User: The target is a glucosaminidase domain-containing protein from Fusobacterium, possibly just one domain of it, and the binder is a 63-residue minibinder.

Target: MKIKKYLFLGLFIMAILFKYSDKKVDDNILKKVEYKKIEVNDVAELYEERDNEGLYVYSNSDLDLRELSSEERKDAFVQLLLPAITVVHEEIRNDKEIIKKLKEKAELTEEEKEYSENIFSRYKVKYGNWQELESKMIIYPASLILTQGALESAWGTSRFFREGNNIFGMWSSNPNEPRMAAKGEGIMDLYLI

Starting binder: MTRKERAKRIKKIADKLEKLIPELAEALSEEDRDPSDEQRKYAKKIKKKLRKVIAEAWEMEAQ

Predicted structure:
């Protein structure tokens, strides 16, 4: 089965951002990162100047990176994913600020408890272990994240990536997962530095 | 720095890493099969190059 490349990237982007779609926000304490969704229909649109547009992610319906030269494909892969990575980085920064405030409060509101329970669960930390949680909220360089994506997907062209079979499982920290045989047995060593 | 300039720098680092990681994986596989001093030194050389590029990634993107 062939999966359109916009579907592959859309699934990745949507999985990163999907968990925030139903989140309730307290404007004073539980502030949410705002971003807009930009629909793109061809590769040229990835290169439009957007320096003053704030945070955004791309969505697309028929973008096919396989038809590009090797260098054009690498450039397009970065242009397509980097905005989403930037949003995720800002969301982690925002969550770190909130957690820093919450750990110092004597009592949390019901909404704050629900939020913090979600964050502890997301990072697989026992609730109340604030120091362990904060140590795991790491903002990895975008180049490392993109390298893992490139290795797992051959810059967006691999069979696994195109077919969607293991798209979001590929971001697991399990080095023995046979998610991309030609990829990233060394990628876990990057995180040991 | 513009978003486009930042993306170009990030792409360069990612391209270096994408080439070095498979080279390291291959070197580690050969070291497991034939753990000679030459193979061990070769794998260490690639690890050193890789760590240098990772350090560049952290420095460049620390703002």
């Amino acid at each position: 089965m062939k999966i359109k490349k916009y579907l592959f990237l859309g699934l990745f982007i949507m999985a990163i951002l999907f968990k925030y779609s139903d989140k309730k926000v307290d404007d004073n304490i539980l502030k949410k990162v705002e971003y807009k969704k930009i629909e793109v229909n061809d590769v040229a649109e990835l290169y439009e100047e957007r320096d003053n547009e704030g945070l955004y992610v791309y969505s697309n319906s028929d973008l096919d990176l396989r038809e590009l030269s090797s260098e054009e494909r690498k450039d397009a892969f970065v242009q397509l994913l980097l905005p989403a990575i930037t949003v995720v980085h800002e969301e982690i920064r925002n969550d770190k600020e909130i957690i820093k405030k919450l750990k110092e409060k004597a009592e949390l509101t019901e909404e704050e408890k629900e939020y913090s329970e979600n964050i502890f669960s997301r990072y697989k930390v026992k609730y109340g272990n604030w120091q362990e949680l904060e140590s795991k909220m790491i903002i990895y360089p975008a180049s490392l994240i993109l390298t893992q994506g490139a290795l797992e997907s051959a810059w967006g062209t691999s069979r696994f990536f195109r077919e969607g079979n293991n798209i979001f499982g590929m971001w697991s920290s399990n080095p023995n997962e046979p998610r991309m045989a030609a990829k990233g047995e060394g990628i876990m060593d990057l995180y040991l530095i | 720095m513009t978003r486009k300039e930042r993306a170009k720098r990030i792409k360069k680092i990612a391209d270096k890493l994408e080439k070095l990681i498979p080279e390291l994986a291959e070197a580690l596989s050969e070291e497991d099969r034939d753990p000679s001093d030459e193979q061990r030194k070769y794998a260490k050389k690639i690890k050193k190059k890789l760590r240098k590029v990772i350090a560049e990634a952290w420095e460049m993107e620390a703002q």

What is the site like?

Reply: It is largely helical, with some loops. The binder's two helices meet nonpolar target residues such as V78, L82, P141, L151 and L190, alongside charged ones such as K74 and D75. All structures and binding effects here come from computation, with no experiment behind them.

User: Binder I21, in the first helix, rests against target L151 and L190. What does I21E do?

Reply: It is predicted to impair binding severely, and no reliable complex emerges. The likely cause is a negative charge placed between two leucines, with nothing to offset its loss of water. The starting design remains the baseline.

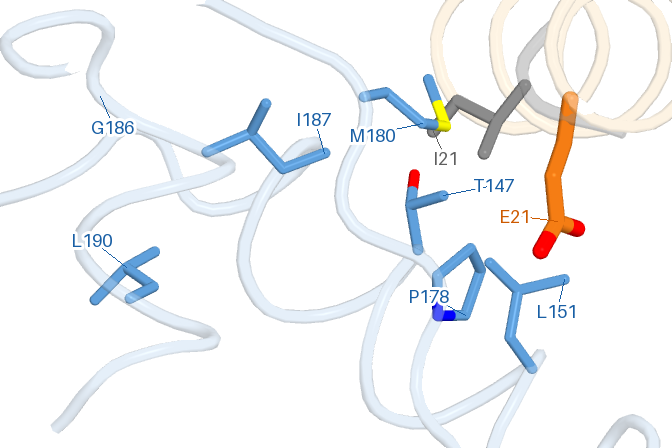
The I21E site near target L151 and L190, with the old side chain gray, the new one orange and target residues blue. These views use one predicted model apiece and draw its polar contacts as dashes; the text follows the consensus of the predictions, so the two can differ.

User: What about R6N/A57I? Binder R6 grazes target L82 and T86, while A57, in the second helix, sits against target P141 and L144.

Reply: The pair is predicted to impair binding greatly, leaving the binder's placement uncertain. Isoleucine may be too bulky for alanine's space, though either mutation could be responsible.

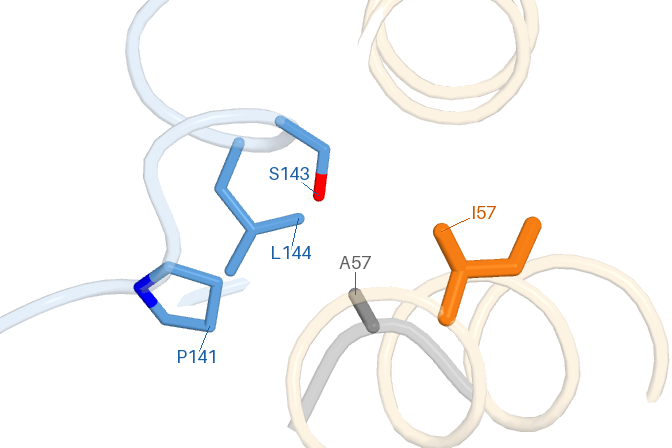
A57I overlaid on the baseline pose, beside target P141, S143 and L144.

User: Binder L50, also in the second helix, contacts target L190. How does L50D fare?

Reply: This too is predicted to impair binding sharply, with no dependable docking. Aspartate is a poor partner for leucine and a weaker helix former, so it may disturb the binder's own fold as well as the contact.

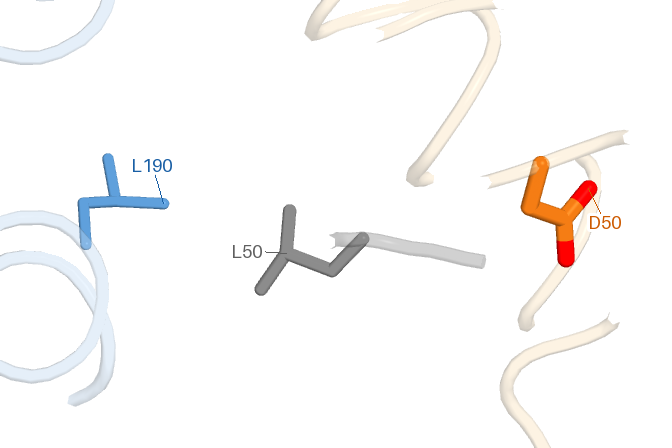
L50D overlaid on the baseline pose, beside target L190.

User: Binder K11 forms salt bridges with target E71 and D75 and lies against V78. Binder D15 pairs with target K74 but is also near E71, a like charge. What happens with K11N/D15F?

Reply: Together they are predicted to impair binding heavily, and the model cannot settle on an arrangement. Both charges disappear, and asparagine offers V78 little nonpolar surface, but the two effects cannot be separated.

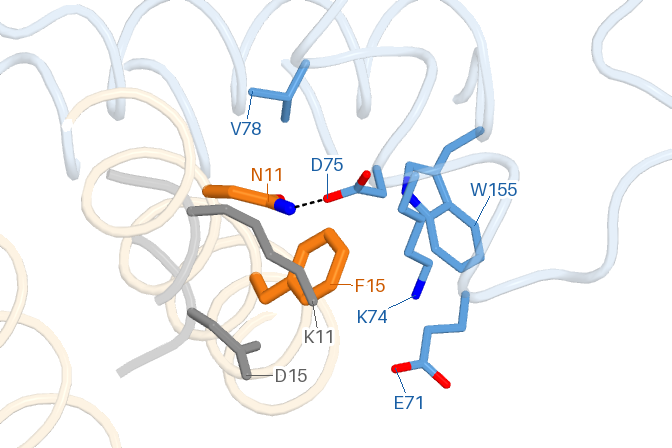
K11N/D15F near target E71, K74, D75, V78 and W155.

User: And T2D/A14H? Binder T2, ahead of the first helix, brushes target D51. Binder A14 lightly contacts target S143, L146, T147 and W155.

Reply: This design is predicted to impair binding badly and yields no trustworthy complex. Histidine may crowd the residues around position 14, or the new aspartate may repel target D51.

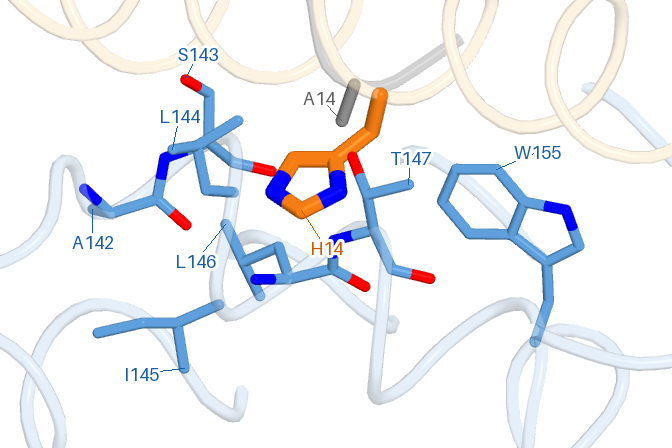
A14H overlaid on the baseline pose, near target S143, L146, T147 and W155.

User: Binder K4 hydrogen-bonds to the backbone of target Y47, and K11 has its salt bridges to target E71 and D75. What does K4R/K11E do?

Reply: It is predicted to improve binding and becomes the baseline. R4 only skims target Y47, while E11 lies along target K74, D75 and V78, despite sharing D75's charge. Elsewhere, binder E61 gains a hydrogen bond to target H89, binder D15 is no longer close to target E71, and binder L50 leaves target L190. The contacts do not clearly explain the gain, but lysine's salt bridges appear dispensable.

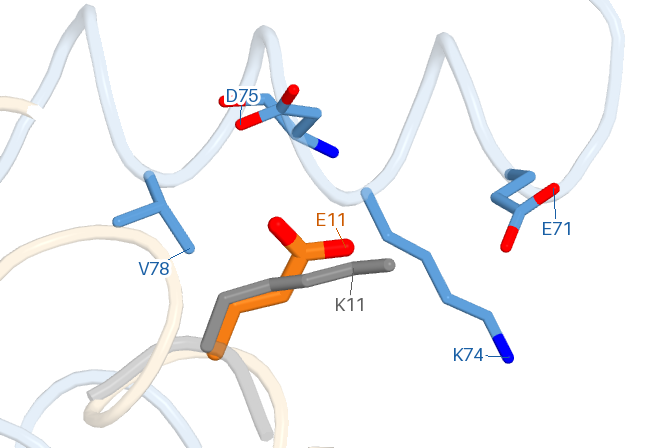
K11E near target E71, K74, D75 and V78.

User: In this baseline, binder R3 forms a salt bridge with target D51 and hydrogen bonds to Y56 and the R50 backbone. Binder I13 touches target S143. What about R3F/I13H?

Reply: The combination is predicted to impair binding drastically, with no well-defined complex. Phenylalanine cannot make arginine's polar contacts, and histidine may fit poorly against S143. Which matters more is unresolved.

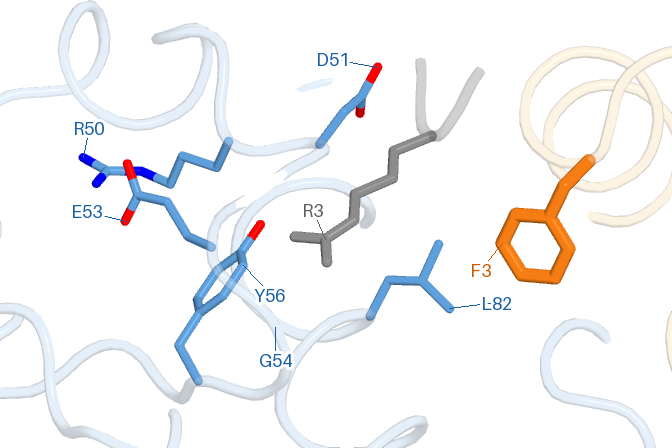
R3F overlaid on the baseline pose, near target R50, D51 and Y56.

User: Binder A7 makes glancing contact with target V78, Q79 and L82. Binder E61 lies against target P141, pairs with R93, and hydrogen-bonds to H89 and the A142 backbone. How does A7D/E61F do?

Reply: It is predicted to impair binding greatly, and the docking becomes unreliable. Plausibly both contribute, since aspartate brings charge to a mostly nonpolar patch and phenylalanine gives up glutamate's polar bonds.

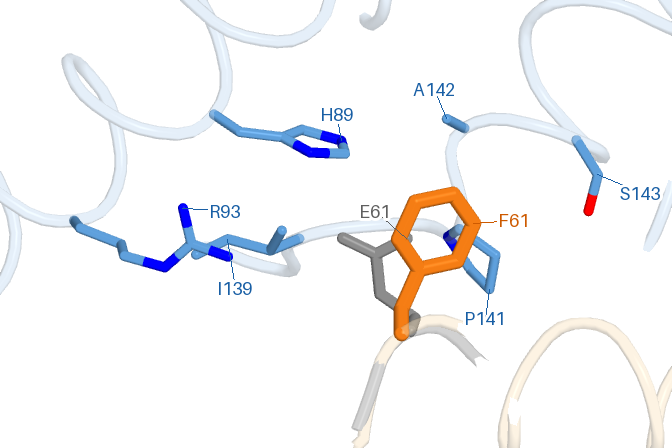
E61F overlaid on the baseline pose, near target H89, R93, P141 and A142.

User: Binder E11 lies along target K74, D75 and V78, close to the negative charge of D75. What does E11L do alone?

Reply: It is predicted to improve binding greatly, so the baseline now carries R4 and L11. Leucine keeps all three contacts, adds target W155 and removes the like-charge pairing. This suggests that the spot mainly rewards nonpolar surface, which the stems of lysine and glutamate only partly supply.

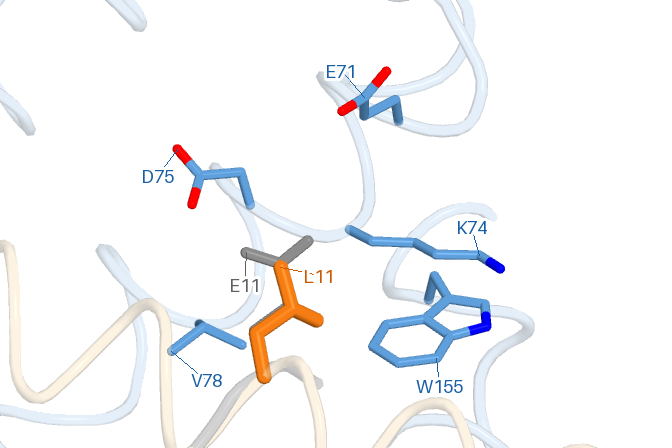
E11L near target K74, D75, V78 and W155.

User: Binder R6 now has no consistent target contact, and A7 still just grazes target V78, Q79 and L82. What about R6Y/A7F?

Reply: The pair is predicted to impair binding. Y6 reaches target L82, and F7 presses against V78, Q79 and L82, but binder R3 loses contacts with target R50 and D51. The rings may displace that end of the helix, costing more than they add.

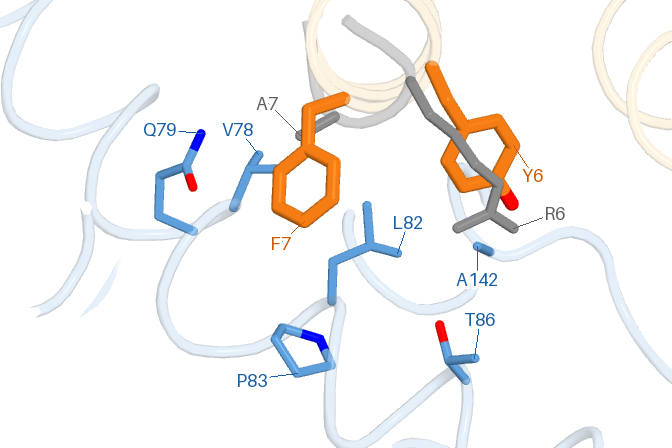
R6Y/A7F near target V78, Q79 and L82.

User: Binder A57 rests on target P141. Binder E61 contacts target P141 and A142 and hydrogen-bonds to the backbone of A142 and S143. What happens with A57V/E61Y?

Reply: This is predicted to impair binding severely, and no convincing complex forms. Branched valine may crowd P141, and tyrosine probably cannot reproduce glutamate's backbone bonds, though neither is tested alone.

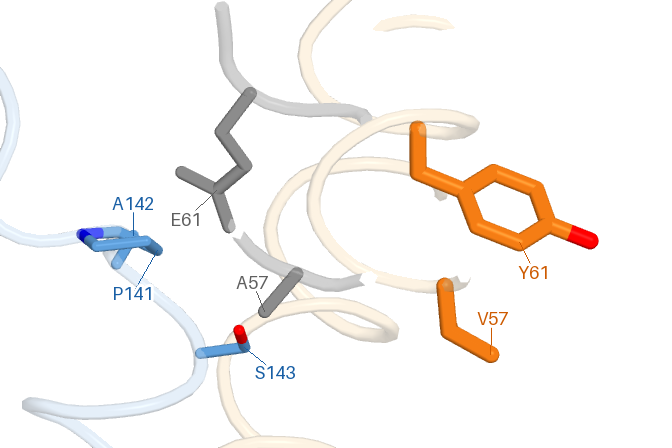
A57V/E61Y overlaid on the baseline pose, near target P141, A142 and S143.

User: And A57P by itself, at that same contact with target P141?

Reply: It is predicted to impair binding strongly. Proline touches target P141 and S143, while binder A14 loses its contact with S143. Proline lacks the backbone NH a helix needs, so it may distort the second helix. All the replacements tried here are also larger than alanine, consistent with a tight space.

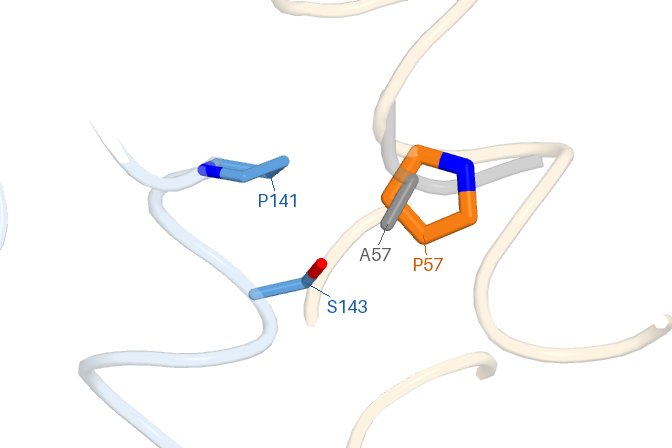
A57P beside target P141 and S143.

User: Binder R3 currently contacts target R50, D51, G54 and Y56, including a salt bridge to D51. Binder I10 sits against target L82, A142 and S143. What does R3Y/I10N do?

Reply: It is predicted to leave binding about the same, so the baseline stands. Y3 keeps a backbone hydrogen bond to target D51, lies against Q79, L82 and P83, and bonds to the Q79 backbone. N10 contacts target S143 and L146 and bonds to the S143 backbone. Binder R6 also gains a hydrogen bond to target T86. These new contacts may offset the lost ones.

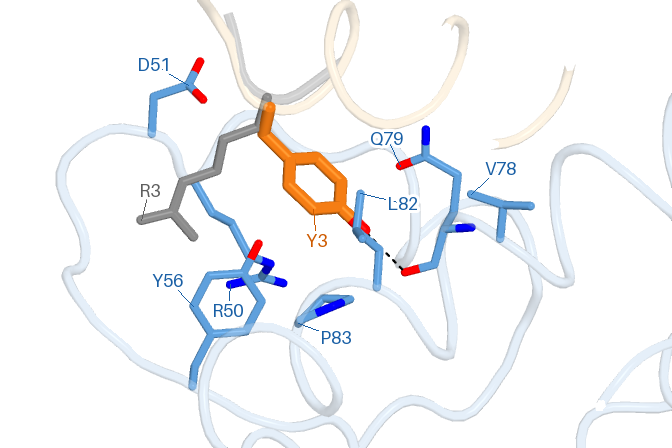
R3Y near target D51, Y56, Q79, L82 and P83.

User: What about I10L/E18A? Binder I10 has those contacts with target L82, A142 and S143, and E18 lies against target L151 and W155.

Reply: This design is predicted to improve binding and becomes the baseline. L10 keeps the same partners, while A18 only brushes target T147, L151 and W155. Binder I54 gains contact with target L190 and binder W58 bonds to the target's Y191 backbone, although binder R3 loses some contacts. Removing a charge from a nonpolar patch may help, as may leucine's shape, but neither mutation can take sole credit.

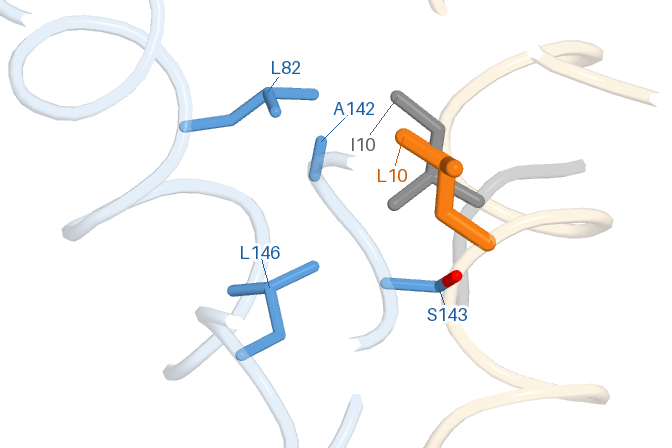
I10L near target L82, A142, S143 and L146.

User: Binder L17 rests against target T147. How does L17M fare?

Reply: Binding is predicted to stay essentially unchanged, and L17 is kept. Methionine reaches target S143 and L144 as well as T147, and binder A14 and A18 gain contacts. However, binder I54, A57 and W58 each lose one, so the first helix may gain only what the second gives up.

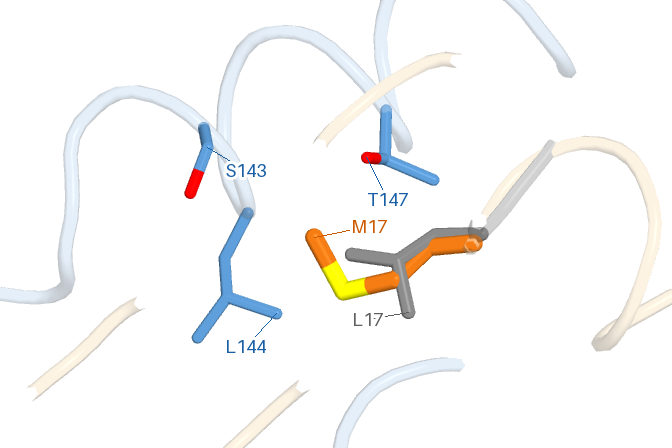
L17M near target S143, L144 and T147.

User: Which design is best overall, and what does this target want?

Reply: The best carries K4R/I10L/K11L/E18A and is predicted to bind far better than the start.

Final binder: MTRRERAKRLLKIADKLAKLIPELAEALSEEDRDPSDEQRKYAKKIKKKLRKVIAEAWEMEAQ

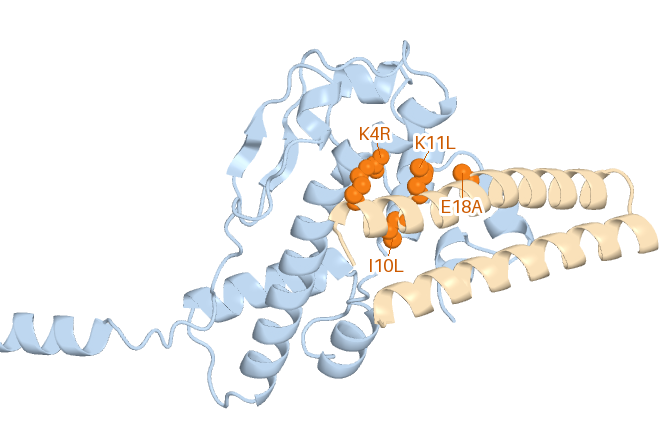
The final complex, with the target pale blue, the binder pale orange and side chains that differ from the start as orange spheres.

Reply: The predictions favor a nonpolar face on the binder's first helix. The clearest case is L11, against target V78 and W155. L10 meets target L82 and A142, I21 meets target L151, I187 and Y191, and position 17 accepts leucine or methionine. On the second helix, I54 and W58 cover target residues including P141, L190 and I193, though neither is varied.

Polar contacts flank this face in the final model, with binder R3 bonding to target Y56, and binder R4, D15, D32 and K47 pairing with target D75, K74, K183 and E185, respectively.

The predictions also favor alanine at binder position 57 and, on evidence from paired mutations only, alanine at 7, 14 and 18 and glutamate at 61. They argue against acidic residues at 21 and 50, charge at 11, proline at 57 and, less certainly, aromatic rings at 61 or extra bulk at 7, 14 and 57.